# A nanobody against the helices and strand edge of PqqD

PqqD, from Alphaproteobacteria, is a peptide chaperone in pyrroloquinoline quinone biosynthesis. The site considered here mixes acidic and basic side chains with hydrophobic patches and an exposed strand edge. A binder must cover the greasy surface while compensating the polar groups it strips of water.

Target sequence: MRAAALRNPGSRRPRGSGDDAVSQPRLAPGVRLSFDQRRQSWILQAPERVVLLDAIGADVLKHVDGKTATAAIVASLAEEYDASADEIAGDIADLIADLAERGLLVVR

Starting nanobody sequence: EVQLVESGGGLVQPGGSLRLSCAASGFTFRFSNMSWVRQAPGKGLEWIGRILGSGSTSYNPSLKSLVTISRDNSKNTLYLQMNSLRAEDTATYYCAKSPSAGIIGLNPLDGLDQWGQGTTVTVSS

The predicted pose of the binder on its target:
Amino acid sequence: MRAAALRNPGSRRPRGSGDDAVSQPRLAPGVRLSFDQRRQSWILQAPERVVLLDAIGADVLKHVDGKTATAAIVASLAEEYDASADEIAGDIADLIADLAERGLLVVR
Amino acid sequence: EVQLVESGGGLVQPGGSLRLSCAASGFTFRFSNMSWVRQAPGKGLEWIGRILGSGSTSYNPSLKSLVTISRDNSKNTLYLQMNSLRAEDTATYYCAKSPSAGIIGLNPLDGLDQWGQGTTVTVSS
């Protein structure tokens, strides 16, 4: 028996060498970060969909204001969670890229 | 490379208990949201539950009296405690990782993109 034909690791979209670190992500038009009382969870709410966030996702999105570089967001969260920036940078960049691909963030 | 390795399966008597482990590497475990999923012989996938990086859990309502999910972030290990086991609990048990730290899928099986090989639990009737 095999673990199924669900997703394998595959190639992800390429990341720019330094561009992701200096990019200043912002919420896409019509997207809001809010706390959903029914779910007791932070969400990104868009006109046609909702994405639930855990505490880490919510903290990342609270720093997303169009004026804070991704590298600065990483540094702030590394300090908050007592982690090295190198340790978490990939996860945060992946989160931002995933949300941008979904049309929930804009990254210039 | 993400790796998830389940262990602790085996033969157990009806009414017995068993704790499964999932050793994780290749990602920041303490930030990740993890699930346990099982597949009985000849049947589809059944989601058991999920534990967030924070330690917060949610369970399949039909299984929540049977199971407890926990994690030890210092050991990069996810656990599944199962109690009062019955023959129906015979299955291969998998741990699985959510695709991105920070996102919780609305569908329990949606977006689980990294899976272990599974560990088999047999409950003798």

All structures and changes in binding here are computed, not measured. Numbering runs sequentially along each chain, without an antibody scheme. Every swap is made in the binder, and each mutant is built on and compared with the reference, the best design so far.

## The CDR3 flank and the CDR1 edge

The first mutant has tryptophan in place of Leu112, a CDR3 residue with no lasting target contact. Predicted affinity is about level, and the reference stays. The pose shifts, but the indole only grazes target Ala5 and Leu6, probably burying too little to matter.

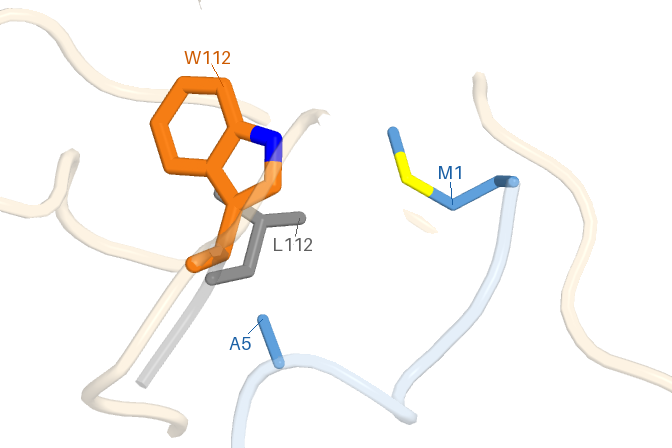
Tryptophan (orange) in place of binder Leu112 (gray), with target Met1 and Ala5 (blue). Each close-up shows one of several predicted models, with close polar atoms joined by dashes; the description keeps to bonds found in a majority of the models.

Next comes arginine in place of Thr28, which hydrogen-bonds from CDR1 to target Asp91. Following this swap, the binder is predicted to hold the target far more tightly, and it becomes the reference. In a shifted pose, Arg28 forms salt bridges with target Asp91 and Asp94 and a hydrogen bond to the Gly90 backbone. Its reach and charge seem to suit this acidic helix, despite the nearby target Arg15.

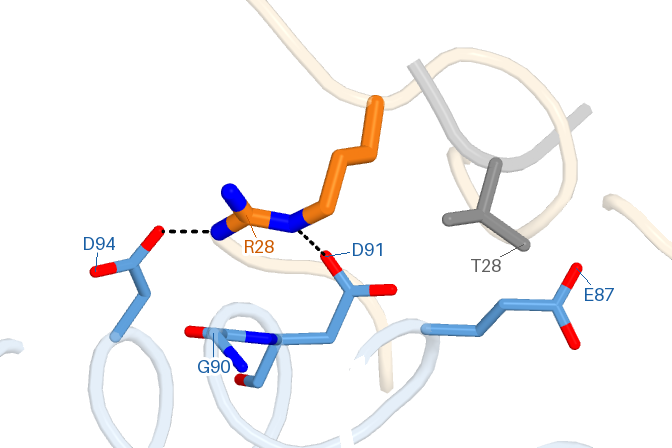
Arginine in place of binder Thr28, with target Glu87, Gly90, Asp91 and Asp94.

## CDR3 between strand and helix

A double mutant puts phenylalanine in place of Gly102 and tyrosine in place of Gln114. The glycine pairs backbone to backbone with target Asp54, while the glutamine brushes target Asn8 through Ser11. As far as predicted binding goes, the pair is highly detrimental and is dropped. The binder docks differently, with Phe102 bonding to the backbone of target Leu52 and Tyr114 to target Arg7. The ring at 102 may not fit the old pose, but neither swap is isolated.

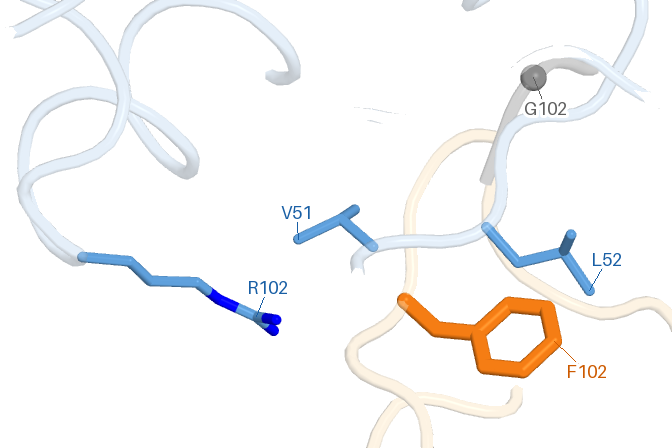
Phenylalanine in place of binder Gly102, with the old binder laid onto the new pose beside target Val51, Leu52 and Arg102.

Another mutant has arginine in place of Pro99, which lightly touches target Asp98 and Arg102. This swap within CDR3 strongly disfavors predicted binding, so the reference stands. Arg99 makes a salt bridge with target Asp98 but nears the like-charged Arg102. The pose shifts and binder Arg28 loses its bridge to target Asp91, so the new ion pair may cost more than it brings.

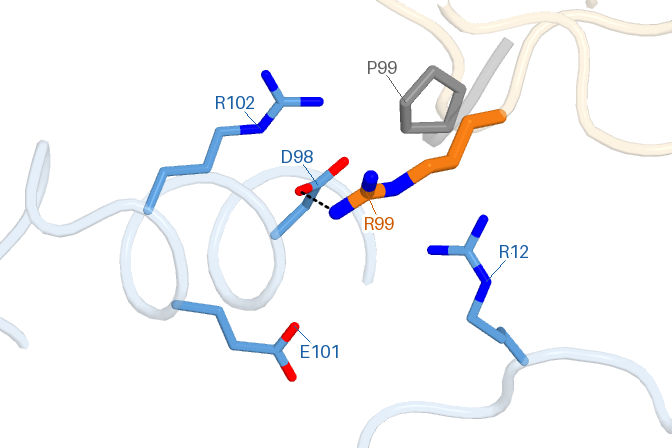
Arginine in place of binder Pro99, with target Arg12, Asp98, Glu101 and Arg102.

## The charged rim

In CDR2, aspartate goes in place of binder Leu52, which has no consistent target partner. This binder is predicted to outbind the reference by a wide margin and replaces it. Asp52 hydrogen-bonds to the backbone of target Ala55, and in the adjusted pose binder Phe31 and Ser54 rest against target Tyr81. Backbone amides at the start of a helix welcome a carboxylate, which may outweigh repulsion from the adjacent target Asp54.

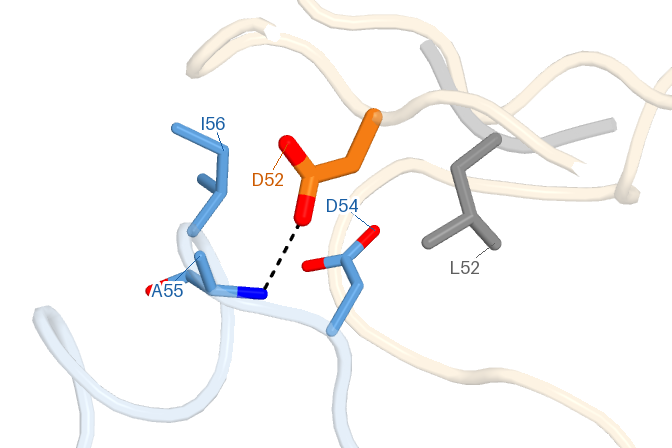
Aspartate in place of binder Leu52, with target Asp54, Ala55 and Ile56.

Threonine then returns in place of Arg28, which bridges target Asp91 and Asp94. The resulting complex is expected to be far looser, and arginine stays. Thr28 offers only a hydrogen bond to target Asp91, which supports the value of a long cation here.

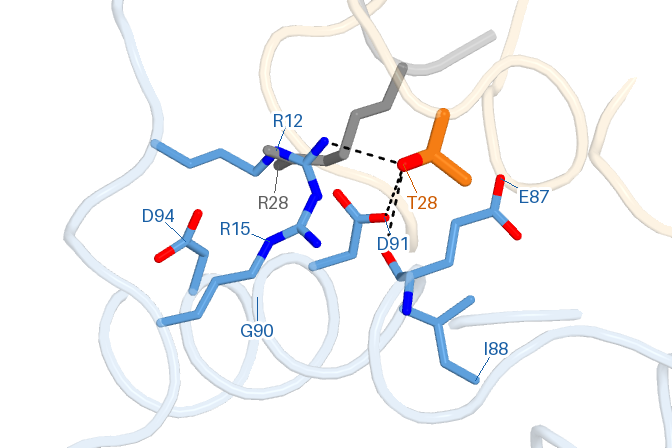
Threonine in place of binder Arg28, with target residues including Gly90, Asp91 and Asp94.

The next mutant combines arginine in place of Pro99, now without a steady contact, and aspartate in place of Leu106, which lies against target Leu52. Predicted affinity is up, and both swaps enter the reference. Arg99 pairs with target Asp98, Asp106 pairs with target Arg49, and binder Ser100 regains a hydrogen bond to target Asp98. Since Arg99 alone fares badly on the earlier reference, its effect seems to depend on context, perhaps on binder Asp52 or Asp106.

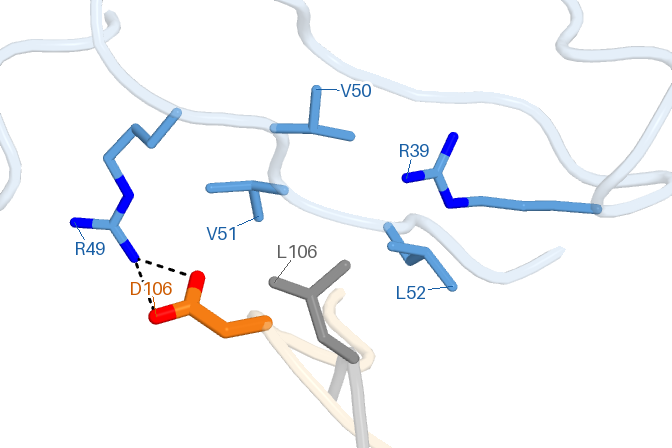
Aspartate in place of binder Leu106, with target Arg39, Arg49, Val50, Val51 and Leu52.

Threonine goes in place of Arg99, the salt-bridge partner of target Asp98. Following this swap, the binder is predicted to bind less tightly, and Arg99 is kept. Thr99 finds no stable contact, and neighboring CDR3 contacts lapse too. In this background the arginine appears to help seat the loop.

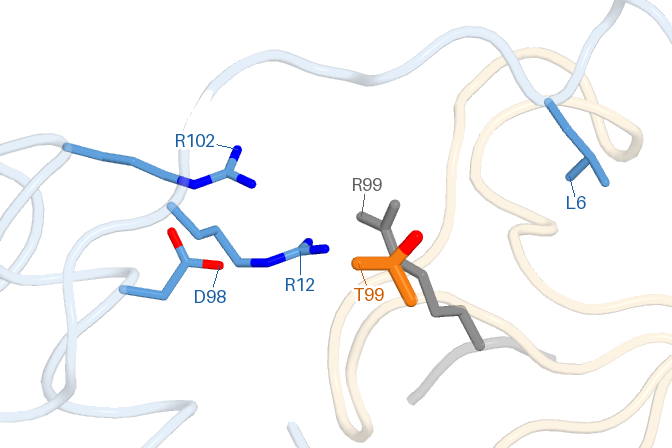
Threonine in place of binder Arg99, with target Leu6, Arg12, Asp98 and Arg102.

Histidine goes in place of Asp106, which pairs with target Arg49. As far as modelled binding goes, the swap is roughly neutral, and aspartate stays. His106 hydrogen-bonds to the backbone of target Val50 and lies against Val50 and Leu52 on that strand, plausibly making up for the lost salt bridge.

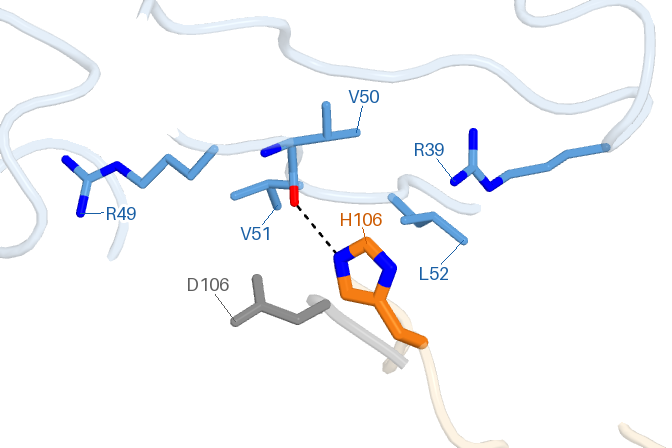
Histidine in place of binder Asp106, with target Arg39, Arg49, Val50, Val51 and Leu52.

## CDR2 and CDR1 along the helices

Serine goes in place of Gly53, which skims target Ile56. This swap within CDR2 strongly disfavors computed binding and is not kept. Ser53 only brushes target Asp54 and Ile56, while binder Arg28 loses its bridge to target Asp94. The local contacts do not explain so large a drop; the loop may need a backbone shape that glycine adopts more easily.

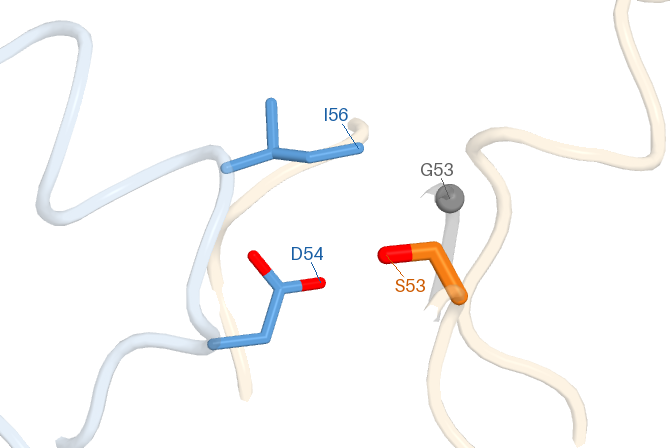
Serine in place of binder Gly53, with target Asp54 and Ile56.

Serine next stands in place of Arg28, which engages target Gly90, Asp91 and Asp94. This binder is predicted to fall far short of the reference and is set aside. Ser28 hardly reaches target Asp91. Like threonine, it presumably lacks the length and charge to hold both aspartates.

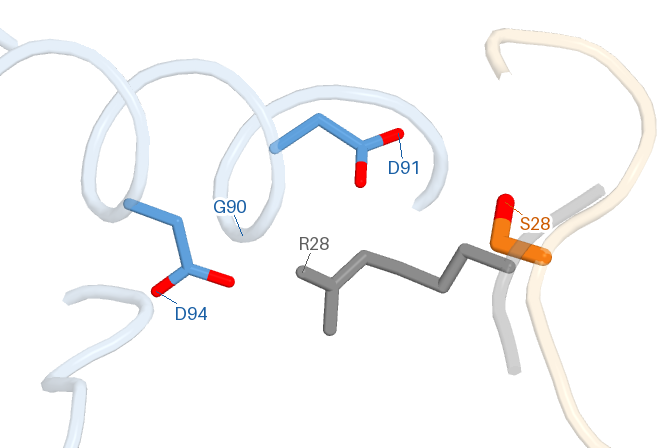
Serine in place of binder Arg28, with target Gly90, Asp91 and Asp94.

Phenylalanine goes in place of Asn33, which hydrogen-bonds to target Asp54. The modelled complex is likely far looser, so asparagine remains. No reliable pose emerges, leaving the reason uncertain, but a bulky ring cannot supply that hydrogen bond and may crowd the carboxylate.

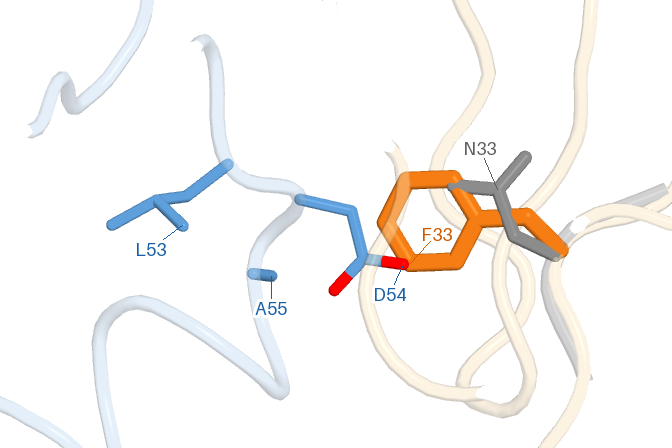
Phenylalanine in place of binder Asn33, laid onto the earlier design's pose beside target Leu53, Asp54 and Ala55.

## The center of the site and its borders

Asparagine goes in place of Gly102, whose backbone hydrogen-bonds to both the backbone and side chain of target Asp54. Predicted affinity is sharply down, and glycine stays. This mutant cannot be placed with confidence either. Taken with the Phe102 double mutant, it suggests there is little room for a side chain here.

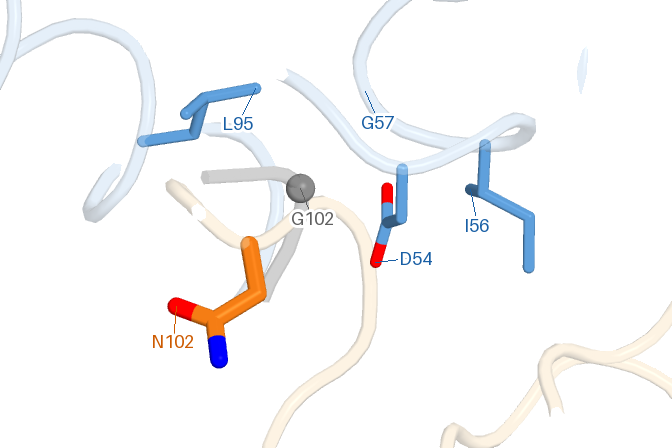
Asparagine in place of binder Gly102, with target Asp54, Ile56, Gly57 and Leu95.

Valine goes in place of Phe31, which sits among target Ile56, Tyr81, Ala83 and Ile88. Following this swap, binding is expected to be far weaker, and the reference holds. Val31 merely grazes target Asp91, the pose shifts, and binder Arg28 loses its bridge to target Asp94. Valine is hydrophobic but apparently too short to fill the pocket.

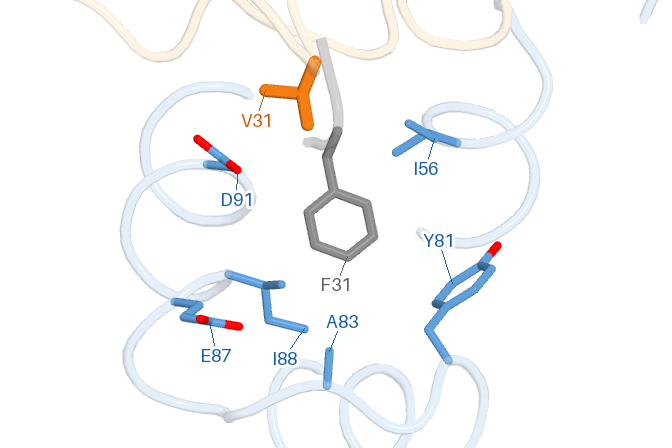
Valine in place of binder Phe31, with target residues including Ile56, Tyr81, Ala83 and Ile88.

Tryptophan goes in place of Ile103, which nestles against target Leu95, Asp98, Leu99 and Arg102. For predicted binding, the swap is highly detrimental and is discarded. In a shifted pose, Trp103 touches target Val51 and Arg102 but leaves both leucines, suggesting the indole is too large for this groove.

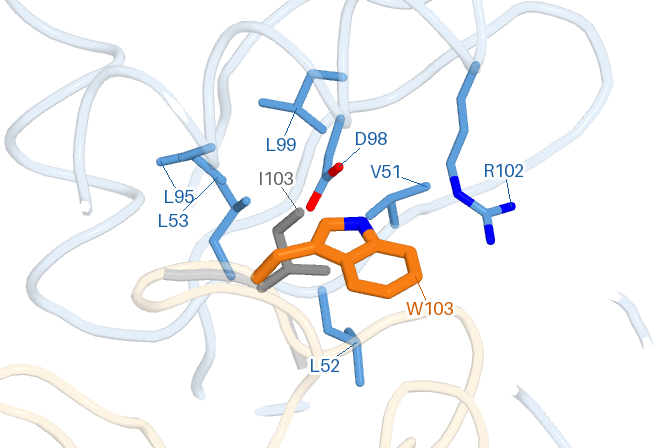
Tryptophan in place of binder Ile103, with target residues including Val51, Leu95, Leu99 and Arg102.

A double mutant has serine in place of Arg28 and leucine in place of Arg99. The first arginine bridges target Asp91 and Asp94, and the second target Asp98. Together these swaps within the binding region strongly disfavor predicted binding, and neither is kept. Ser28 just brushes target Glu87 and Asp91, and Leu99 has no settled partner. The lost salt bridges are the likely cause, though Ser28 alone is already very costly, so leucine's share is unknown.

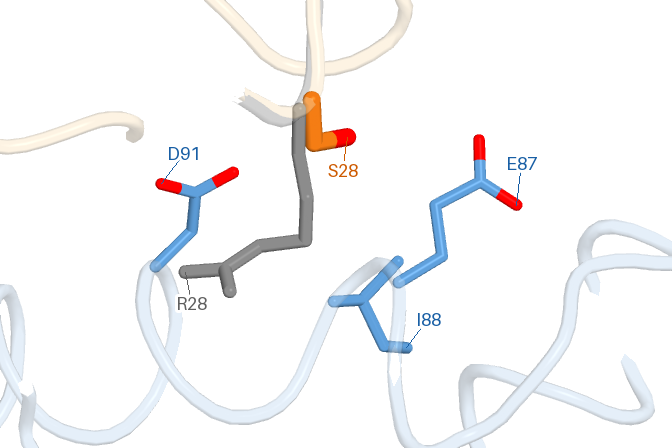
Serine in place of binder Arg28, with the old binder laid onto the new pose beside target Glu87, Ile88 and Asp91.

Asparagine goes in place of Phe31, the ring lying against target Ile56, Tyr81, Ala83 and Ile88. This binder is predicted to underperform the reference badly, and phenylalanine stays. Asn31 still touches target Ile56 and hydrogen-bonds to target Asp91, but that evidently does not repay the lost aromatic packing.

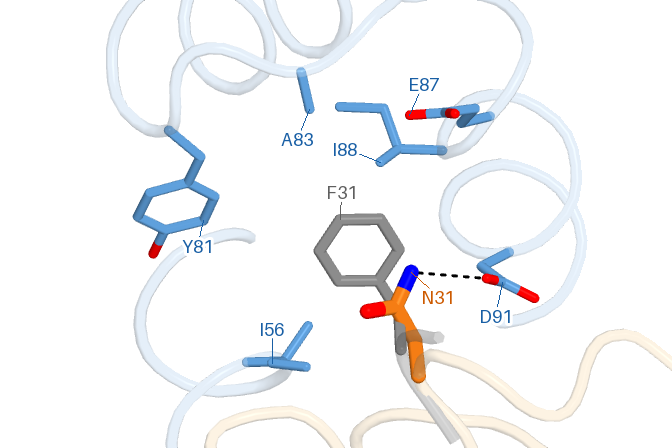
Asparagine in place of binder Phe31, with target residues including Ile56, Tyr81, Ile88 and Asp91.

## The interface as a whole

The best design of the series carries Arg28, Asp52, Arg99 and Asp106. It is predicted to bind far better than the start, and its interface is modelled with confidence.

Final sequence: EVQLVESGGGLVQPGGSLRLSCAASGFRFRFSNMSWVRQAPGKGLEWIGRIDGSGSTSYNPSLKSLVTISRDNSKNTLYLQMNSLRAEDTATYYCAKSRSAGIIGDNPLDGLDQWGQGTTVTVSS

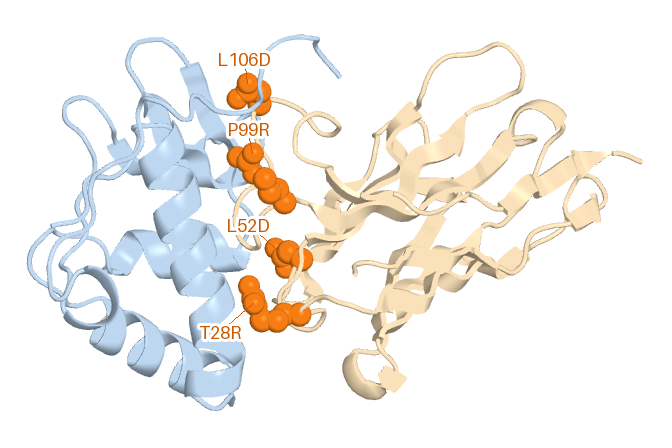
The whole final complex, with the target pale blue, the binder pale orange and side chains that differ from the start as orange spheres.

The predictions favor a closely fitted hydrophobic center. Binder position 31 wants an aromatic ring among target Ile56, Tyr81 and Ile88, and position 103 a compact aliphatic side chain against target Leu95 and Leu99. Beside them, binder Ile104 and Gly105, neither of them varied, pair with the backbone of target Leu52.

Around that center, the models favor a long cation at binder position 28 for target Asp91 and Asp94, aspartate at 52 for the target Ala55 backbone, and asparagine at 33 for target Asp54. Binder Arg99 helps with Asp52 and Asp106 present but hurts in the background lacking both, while position 106 accepts aspartate or histidine.

The predictions argue against side chains at binder Gly53 and Gly102, short neutral residues at 28, small residues at 31, and bulky rings at 33 or 103. They favor a new polar contact only when it does not cost more elsewhere in the interface.